# Designing a nanobody against archaeal Rpo5

The target was Rpo5, a subunit of archaeal DNA-directed RNA polymerase: MTDQKPKIQIKPSEHVLVPKHEIVGEEERRTILERYGIRPDQLPYILSSDPAAKEIGAQPGDIVKVTRRSQTAGVSIYYRYVVEG

The starting nanobody (VHH) was: QVQLVESGGGLVQAGGSLRLACIASGRISSSYDMAWFRQAPGKEREFVAAIKLRDGSTYYGESVKGRFTISRDNAKNTVYLQMNRLKPEDTAVYFCAAVDFRGDFALNPIMYEFWGQGTQVTVSS

Computed backbone of the complex, before any changes:
């Protein structure tokens, strides 16, 4: 009988109060920038040292997609530009 | 950790007025910008107006400039949208949004971190 059970871990991405962070791929990056007519540096920033950014390996110059779940708004999606810090 | 609740929507005849309120709770500070967006059926969310909580400066979408006024009451953590001379094309769900942003005004919905549930405004001809 095999009895190997995973340990419970809490990562920033799995904490109920921390929204999901994903690095935006090149196709989605081009699509959102063209659709809204913006440059990446016009987005609000997230520091590369932010724990959620570090967890996904985001680097300065990346765009990060953030998905927040809330009782009032349901699911919201917003974007951040990664800067060194 | 910021919650936004809109109120004040309803049915009004063209030429009439409504005042929307957005009450913010949680850890909101003077570094936040707050804005109103609206979404008509079959259309994308449109920027309406924004206000910086830090200094009270405002910015308006072209379609509402001169008719709508955004204001704040920092003591009540509330932002208002006074809508005058309403037209049928102002019919939409109006959303309050907030973002901690220190640049120019954030005009696109993809920049806003917190959103309310929305309140319906219907302008009949």
């Amino acid at each position: 009988m095999t009895d190997q059970k995973p340990k419970i871990q809490i990562k920033p991405s799995e904490h109920v109060l921390v929204p999901k962070h994903e690095i935006v791929g090149e196709e989605e990056r081009r699509t959102i920038l063209e659709r809204y007519g913006i440059r990446p540096d016009q987005l609000p920033y997230i520091l590369s040292s932010d724990p959620a950014a570090k967890e996904i390996g985001a680097q300065p110059g990346d765009i990060v997609k953030v998905t927040r779940r809330s009782q009032t708004a349901g699911v919201s999606i917003y974007y951040r530009y990664v800067v060194e810090g | 950790q910021v919650q936004l609740v809109e109120s004040g929507g309803g049915l009004v005849q063209a030429g009439g007025s409504l005042r929307l309120a957005c009450i913010a709770s949680g850890r909101i500070s003077s570094s936040y910008d707050m804005a109103w967006f609206r979404q008509a059926p079959g259309k994308e969310r449109e920027f309406v107006a924004a206000i910086k909580l830090r200094d009270g400066s405002t910015y308006y979408g072209e379609s509402v400039k001169g008719r709508f006024t955004i204001s704040r009451d920092n003591a009540k953590n509330t932002v208002y949208l006074q809508m005058n001379r309403l037209k049928p094309e102002d019919t939409a769900v109006y959303f309050c949004a907030a973002v901690d942003f220190r640049g120019d005004f954030a005009l696109n919905p993809i920049m806003y971190e917190f959103w309310g549930q929305g309140t319906q405004v219907t302008v009949s001809s």

Numbering runs sequentially along each chain, not by an antibody scheme. All structures and effects on binding here came from computation and are plausible estimates rather than measurements.

The site on the target included helix residues Y36 and Q42, loop residues I38, L43, P44 and T72, and strand residues Y45, R68 and Y78 to R80. The starting nanobody met it mostly through CDR3, with additional contacts from framework residues E44 and Q117. Each trial modified the current lead, initially this starting design, and was compared with it.

## Trial 1

The CDR3 pair Y112->H/E113->K ranked far worse. Binder Y112 had only grazed target Y78, whereas E113 had formed salt bridges with target R68 and R80 and a hydrogen bond to Y78. The variant could not be placed reliably. Lysine beside arginines was plausibly repulsive, but the histidine may also have mattered.

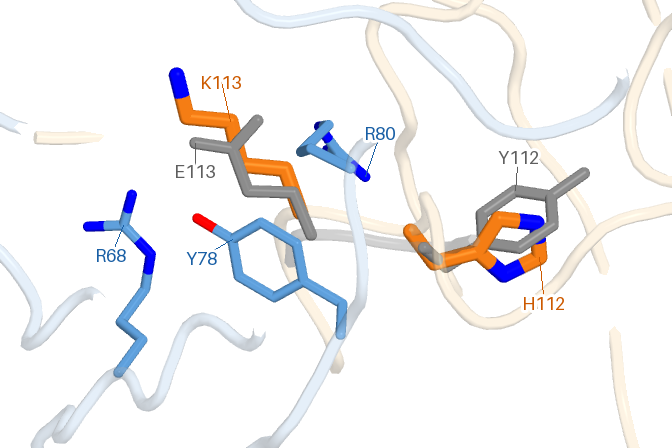
Y112->H/E113->K laid onto the earlier pose, with old side chains gray, new ones orange and target R68, Y78 and R80 blue. In every panel, a dashed line is a polar contact in that particular model; the text counts only contacts that most of the models share.

## Trial 2

With P109->I in CDR3, predicted affinity rose, and the variant became the current lead. Proline had hardly reached target Y36, while isoleucine packed against it. The added nonpolar contact with the ring probably helped.

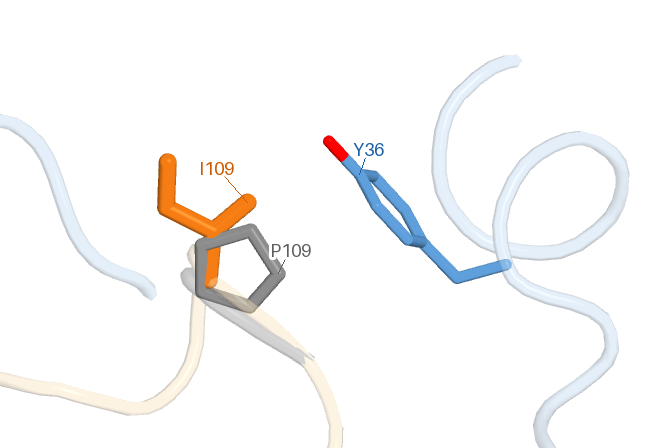
P109->I beside target Y36.

## Trial 3

I110->V in CDR3 was predicted to bind worse. Valine kept the backbone hydrogen bond to target Y79 and the packing on Y36 and Y79, but lost L43. One carbon shorter, it seemingly underfilled this hydrophobic patch.

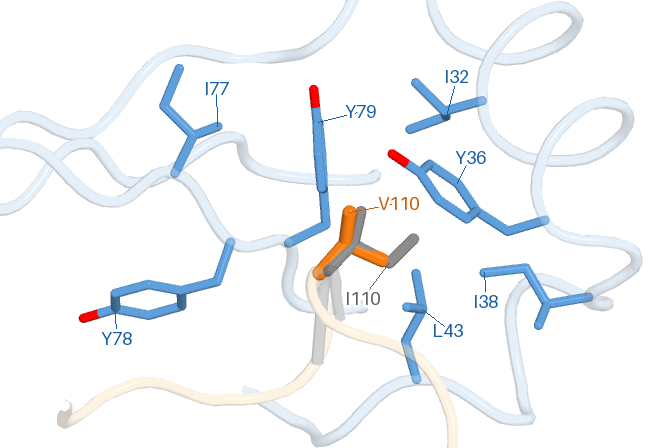
I110->V among target Y36, L43 and Y79.

## Trial 4

S31->T/N108->G ranked far worse. Binder S31, in CDR1, had made no consistent target contact, while N108, in CDR3, had rested on target Y36. No dependable binding geometry emerged. Glycine may have lost that packing and loosened the loop, though its effect was not isolated.

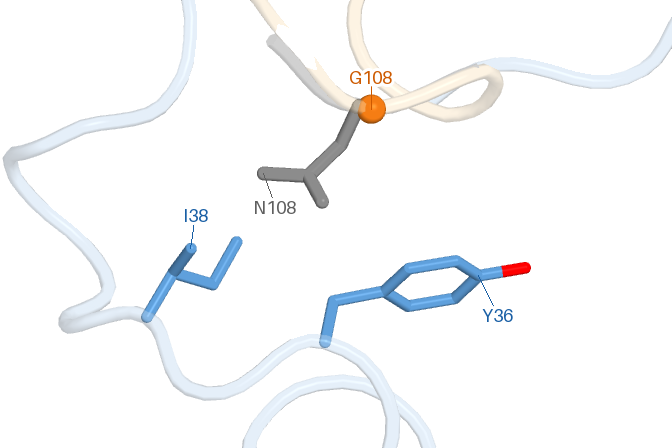
N108->G near target Y36 and I38.

## Trial 5

M111->W in CDR3 was predicted to destabilize the complex greatly. Like methionine, tryptophan touched target I38, L43 and P44 and hydrogen-bonded to R80 through its backbone, and it also reached Q42. These contacts did not explain the drop; perhaps the rigid ring fitted less well than a flexible chain.

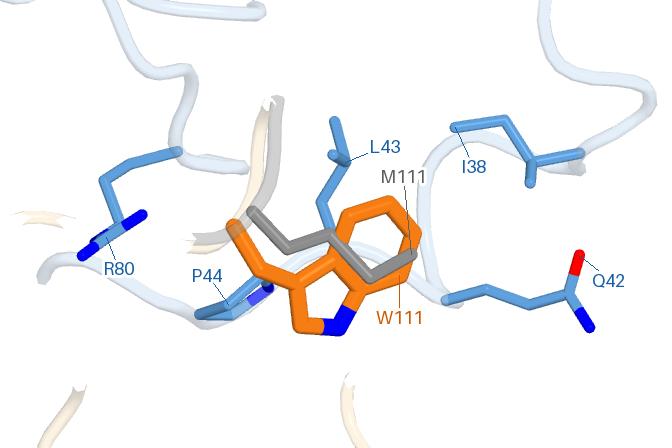
M111->W with target I38, Q42, L43, P44 and R80.

## Trial 6

Predicted affinity fell sharply with V99->L/E113->L, both in CDR3. Binder V99 had packed against target P44, and E113 had paired with target R68 and R80. The variant's placement was uncertain. Leucine cannot form salt bridges, a likely cost, although crowding at position 99 was also possible.

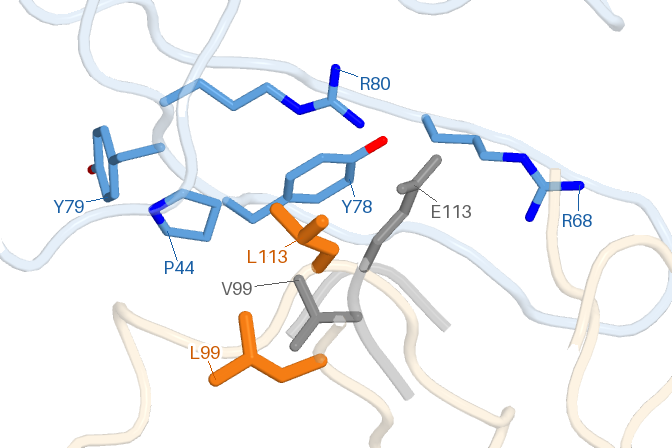
V99->L/E113->L near target P44, R68, Y78 and R80.

## Trial 7

F101->T/Y112->E, both in CDR3, ranked far worse. Binder F101 had lain against target P44, and Y112 had brushed Y78. With both rings gone, no trustworthy complex was obtained. Aromatic rings pack well on proline, so threonine may have been a poor substitute, but either replacement could have been responsible.

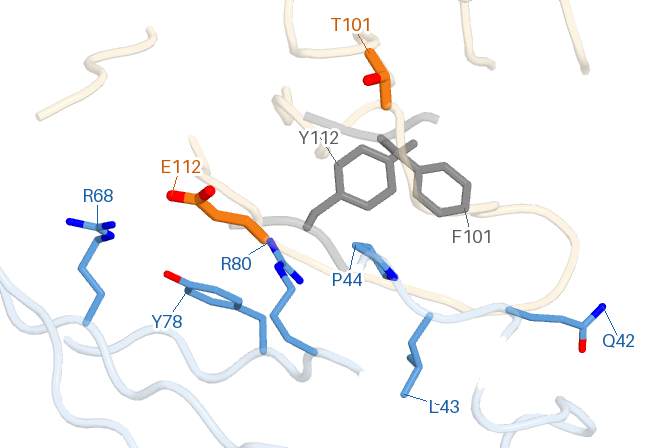
F101->T/Y112->E laid onto the earlier pose near target P44 and Y78.

## Trial 8

Y112->F was predicted to bind worse. Both rings only skimmed target Y78, yet elsewhere binder Q1 lost a hydrogen bond to target R68, and M111 left target I38. This suggested that the hydroxyl acted indirectly, perhaps by positioning CDR3.

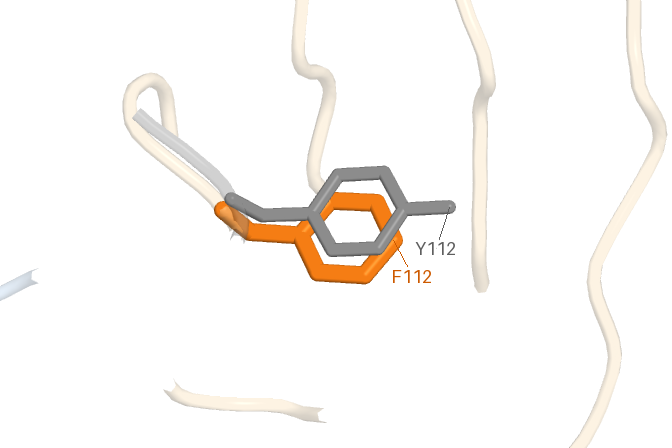
Y112->F, with no target residue near enough to draw.

## Trial 9

I110->M lowered predicted affinity. Methionine preserved isoleucine's contacts with target Y36, L43 and Y79 and added I38, but binder M111 lost its own contact with I38. The longer chain may simply have competed with its neighbor.

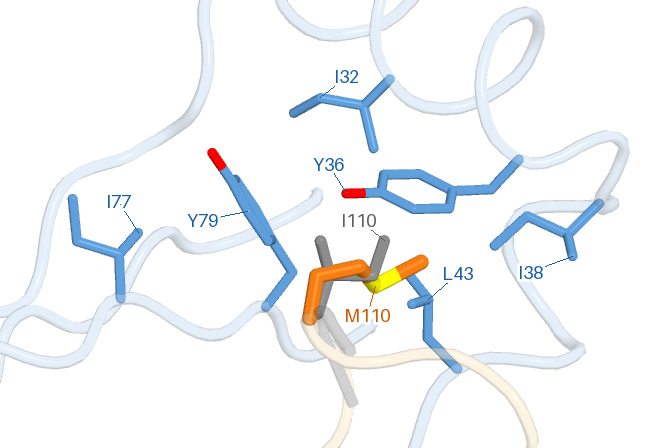
I110->M among target Y36, I38, L43 and Y79.

## Trial 10

The CDR3 pair D100->G/F101->E ranked far worse. Binder D100 had lain at the fringe of target P44, with F101 packed against that proline. No reliable pose was found. A charge would presumably suit this nonpolar surface poorly, and glycine may have added disorder.

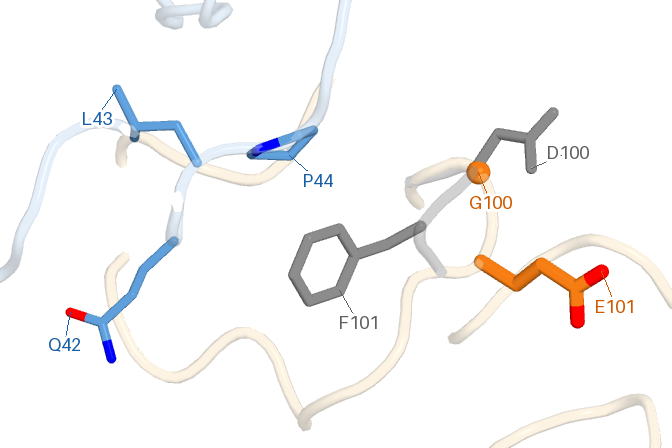
D100->G/F101->E laid onto the earlier pose near target Q42, L43 and P44.

## Trial 11

V99->W/E113->L was predicted to bind much worse. It replaced the small valine on target P44 with a bulky ring and again removed the charge facing target R68 and R80. The binding mode was unresolved. Loss of the glutamate was a plausible common cause with trials 1 and 6, but was never tested alone.

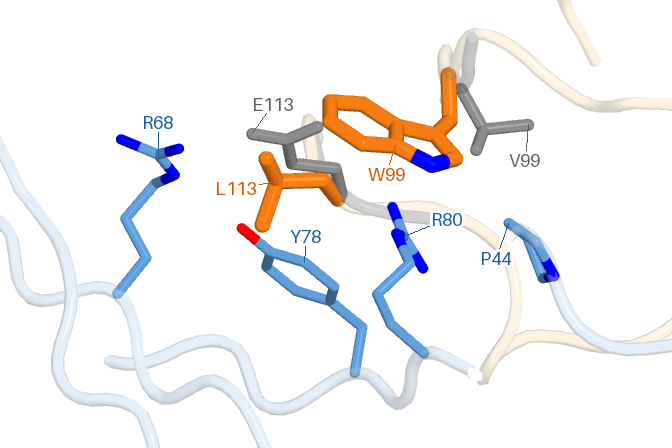
V99->W/E113->L laid onto the earlier pose near target P44, R68 and R80.

## Trial 12

With Y112->S, predicted affinity fell steeply. Tyrosine had scarcely touched target Y78, yet the serine variant had no convincing pose. Direct contacts could not account for this; the ring may have supported the loop's shape.

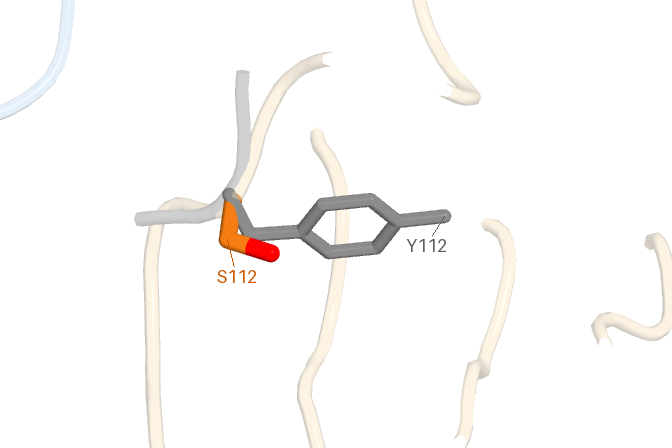
Y112->S laid onto the earlier pose, with no target residue in range.

## Trial 13

N108->P/M111->I ranked far worse. Proline packed on target Y36, as asparagine had. Isoleucine kept target P44 and the backbone bond to R80 but lost I38 and L43, and binder Q1 lost its bond to target R68. The shorter reach at position 111 seemed the likelier cause.

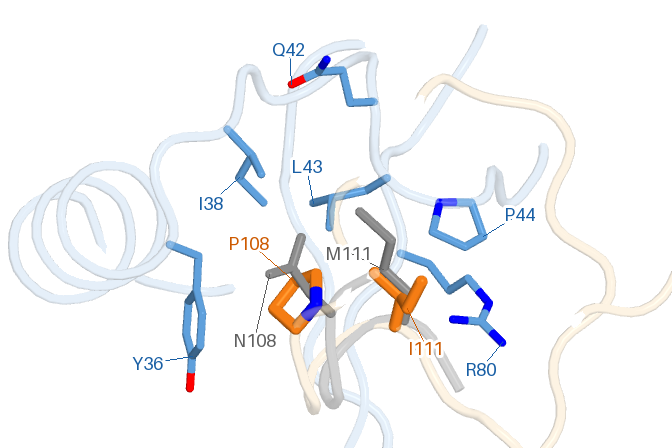
N108->P/M111->I with target Y36, I38, L43 and P44.

## Trial 14

D100->E/F101->Y was predicted to stabilize the complex and became the current lead. Glutamate, like aspartate, barely met target P44. Tyrosine retained the packing on P44 and added a hydrogen bond to the backbone of target Q42, probably through its hydroxyl. Binder R102 gained hydrogen bonds to target Y45 and the D41 backbone and packed on Y45, while Q1 lost its bond to R68. Neither replacement could be credited alone.

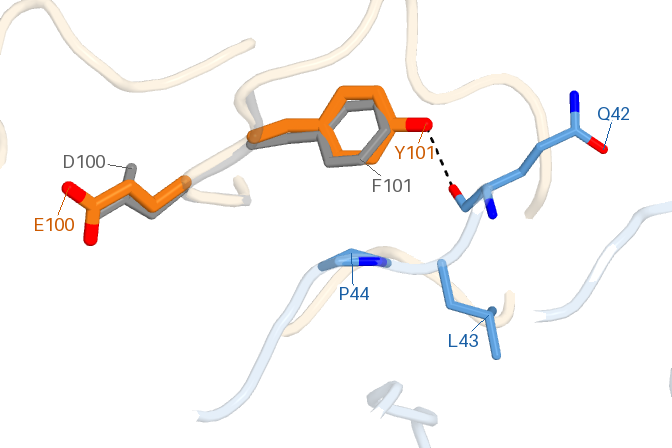
D100->E/F101->Y near target Q42, L43 and P44.

## Trial 15

D104->G/I109->P, both in CDR3, ranked worse. Binder position 104 had no lasting target contact before or after. Proline gave up isoleucine's packing on target Y36, although E113 gained packing on target R68. Losing Y36 fitted trial 2, but the glycine could have contributed.

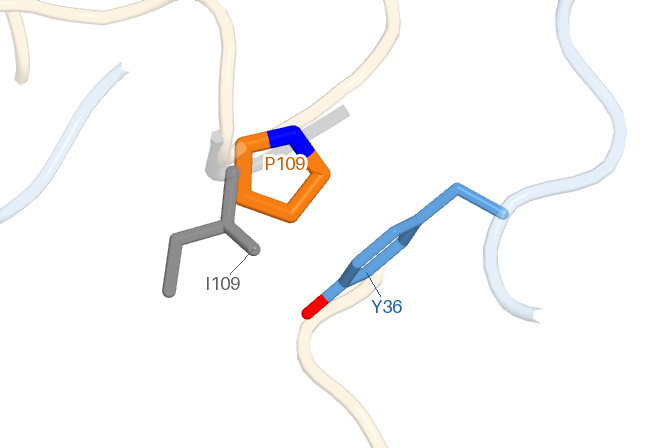
I109->P beside target Y36.

## Trial 16

Predicted affinity rose with N108->P/I109->P, which became the current lead. Both prolines packed on target Y36, as the old residues had, and binder framework W115 gained a backbone hydrogen bond to target T72. Each replacement had ranked worse with a different partner. Together, they may have stiffened the loop in a shape that held P109 against the ring.

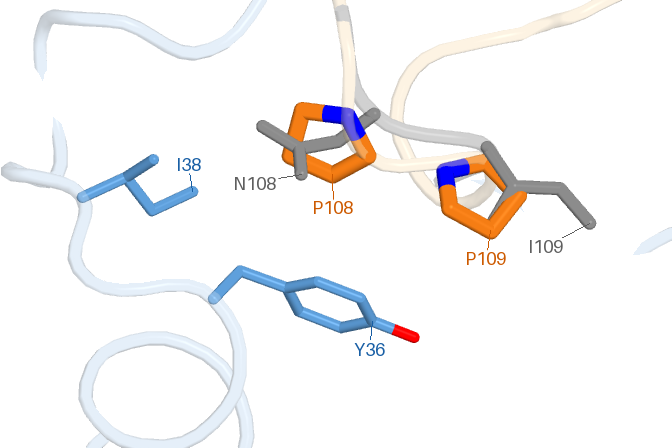
N108->P/I109->P near target Y36 and I38.

## Trial 17

Y101->F/R102->K in CDR3 was predicted to bind worse. Phenylalanine stayed on target P44 but lost the hydrogen bond and packing with Q42. Lysine did not keep arginine's contact with target Y45, and binder W115 lost its bond to T72. Both the hydroxyl and arginine's flat guanidinium group may have mattered.

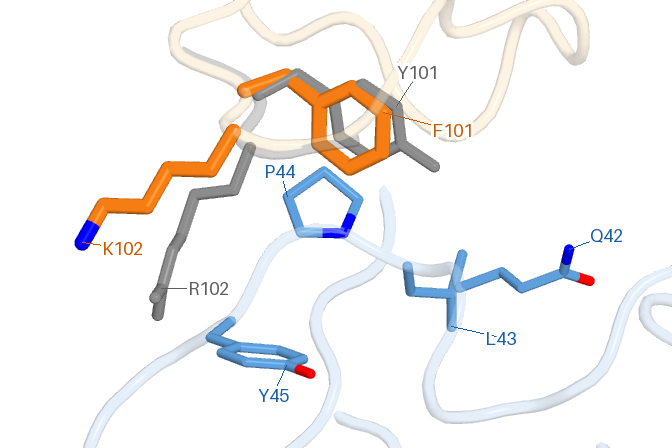
Y101->F/R102->K with target Q42, P44 and Y45.

## Trial 18

Y112->T ranked far worse. Both residues made only marginal contact with target Y78, but binder Y101 came away from target Q42 and P44. This distant loss again suggested that Y112 helped organize CDR3.

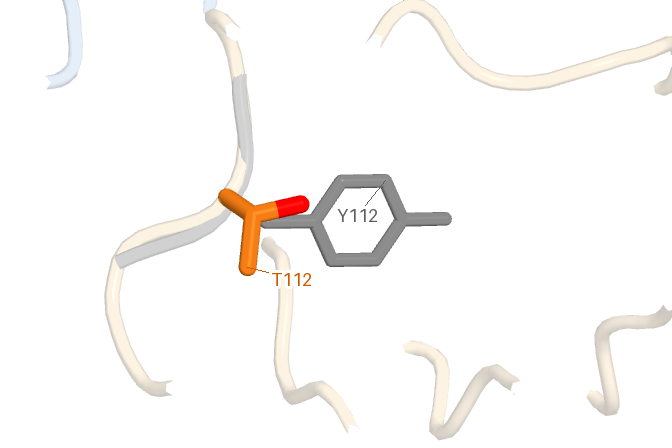
Y112->T, with no target residue close enough to show.

## Trial 19

I110->Y was predicted to destabilize the complex severely. In the current lead, isoleucine packed on target I32, Y36 and Y79, with a backbone bond to Y79. The variant could not be positioned with confidence, perhaps because tyrosine was too large for this space.

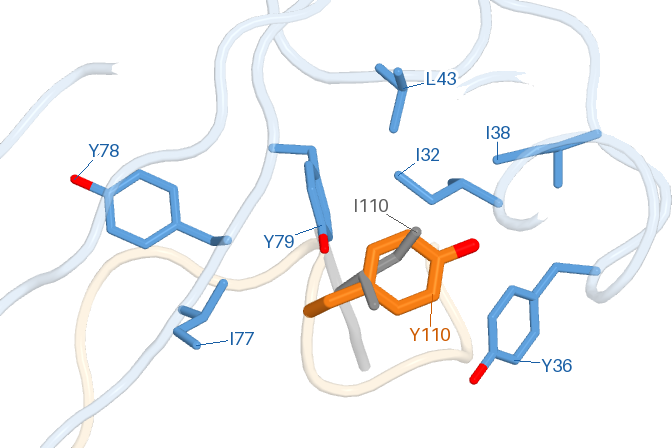
I110->Y among target I32, Y36 and Y79.

## The final design

The best design came from trial 16. It ranked far better than the start and had a confidently predicted interface. It carried D100->E/F101->Y/N108->P, with position 109 back at its original proline.

Its sequence was: QVQLVESGGGLVQAGGSLRLACIASGRISSSYDMAWFRQAPGKEREFVAAIKLRDGSTYYGESVKGRFTISRDNAKNTVYLQMNRLKPEDTAVYFCAAVEYRGDFALPPIMYEFWGQGTQVTVSS

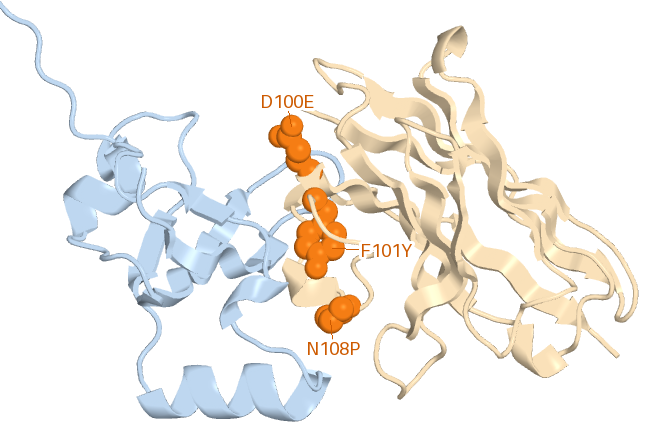
The final complex, with the target pale blue, the binder pale orange and side chains differing from the start as orange spheres.

## What this target wants

The predictions favored a CDR3 that fitted the target's hydrophobic surface closely. Binder I110 sat against target I32, Y36 and Y79, and the long, flexible M111 covered I38, L43 and P44, while their backbones bonded to Y79 and R80. Binder positions 108 and 109 did best as paired prolines on target Y36.

Around that core, the favored design had V99 and Y101 on target P44, with Y101 also bonding to the Q42 backbone, and R102 on target Y45. Acidic E113 faced target R68 and R80. Evidence for these positions came only from paired replacements. Binder Y112 was best left as tyrosine despite its minimal contact.

The predictions argued against valine, methionine or tyrosine at binder position 110, tryptophan at 111 and small residues at 112. Less certainly, they disfavored isoleucine at 111, removing the ring at 101 and losing the negative charge at 113.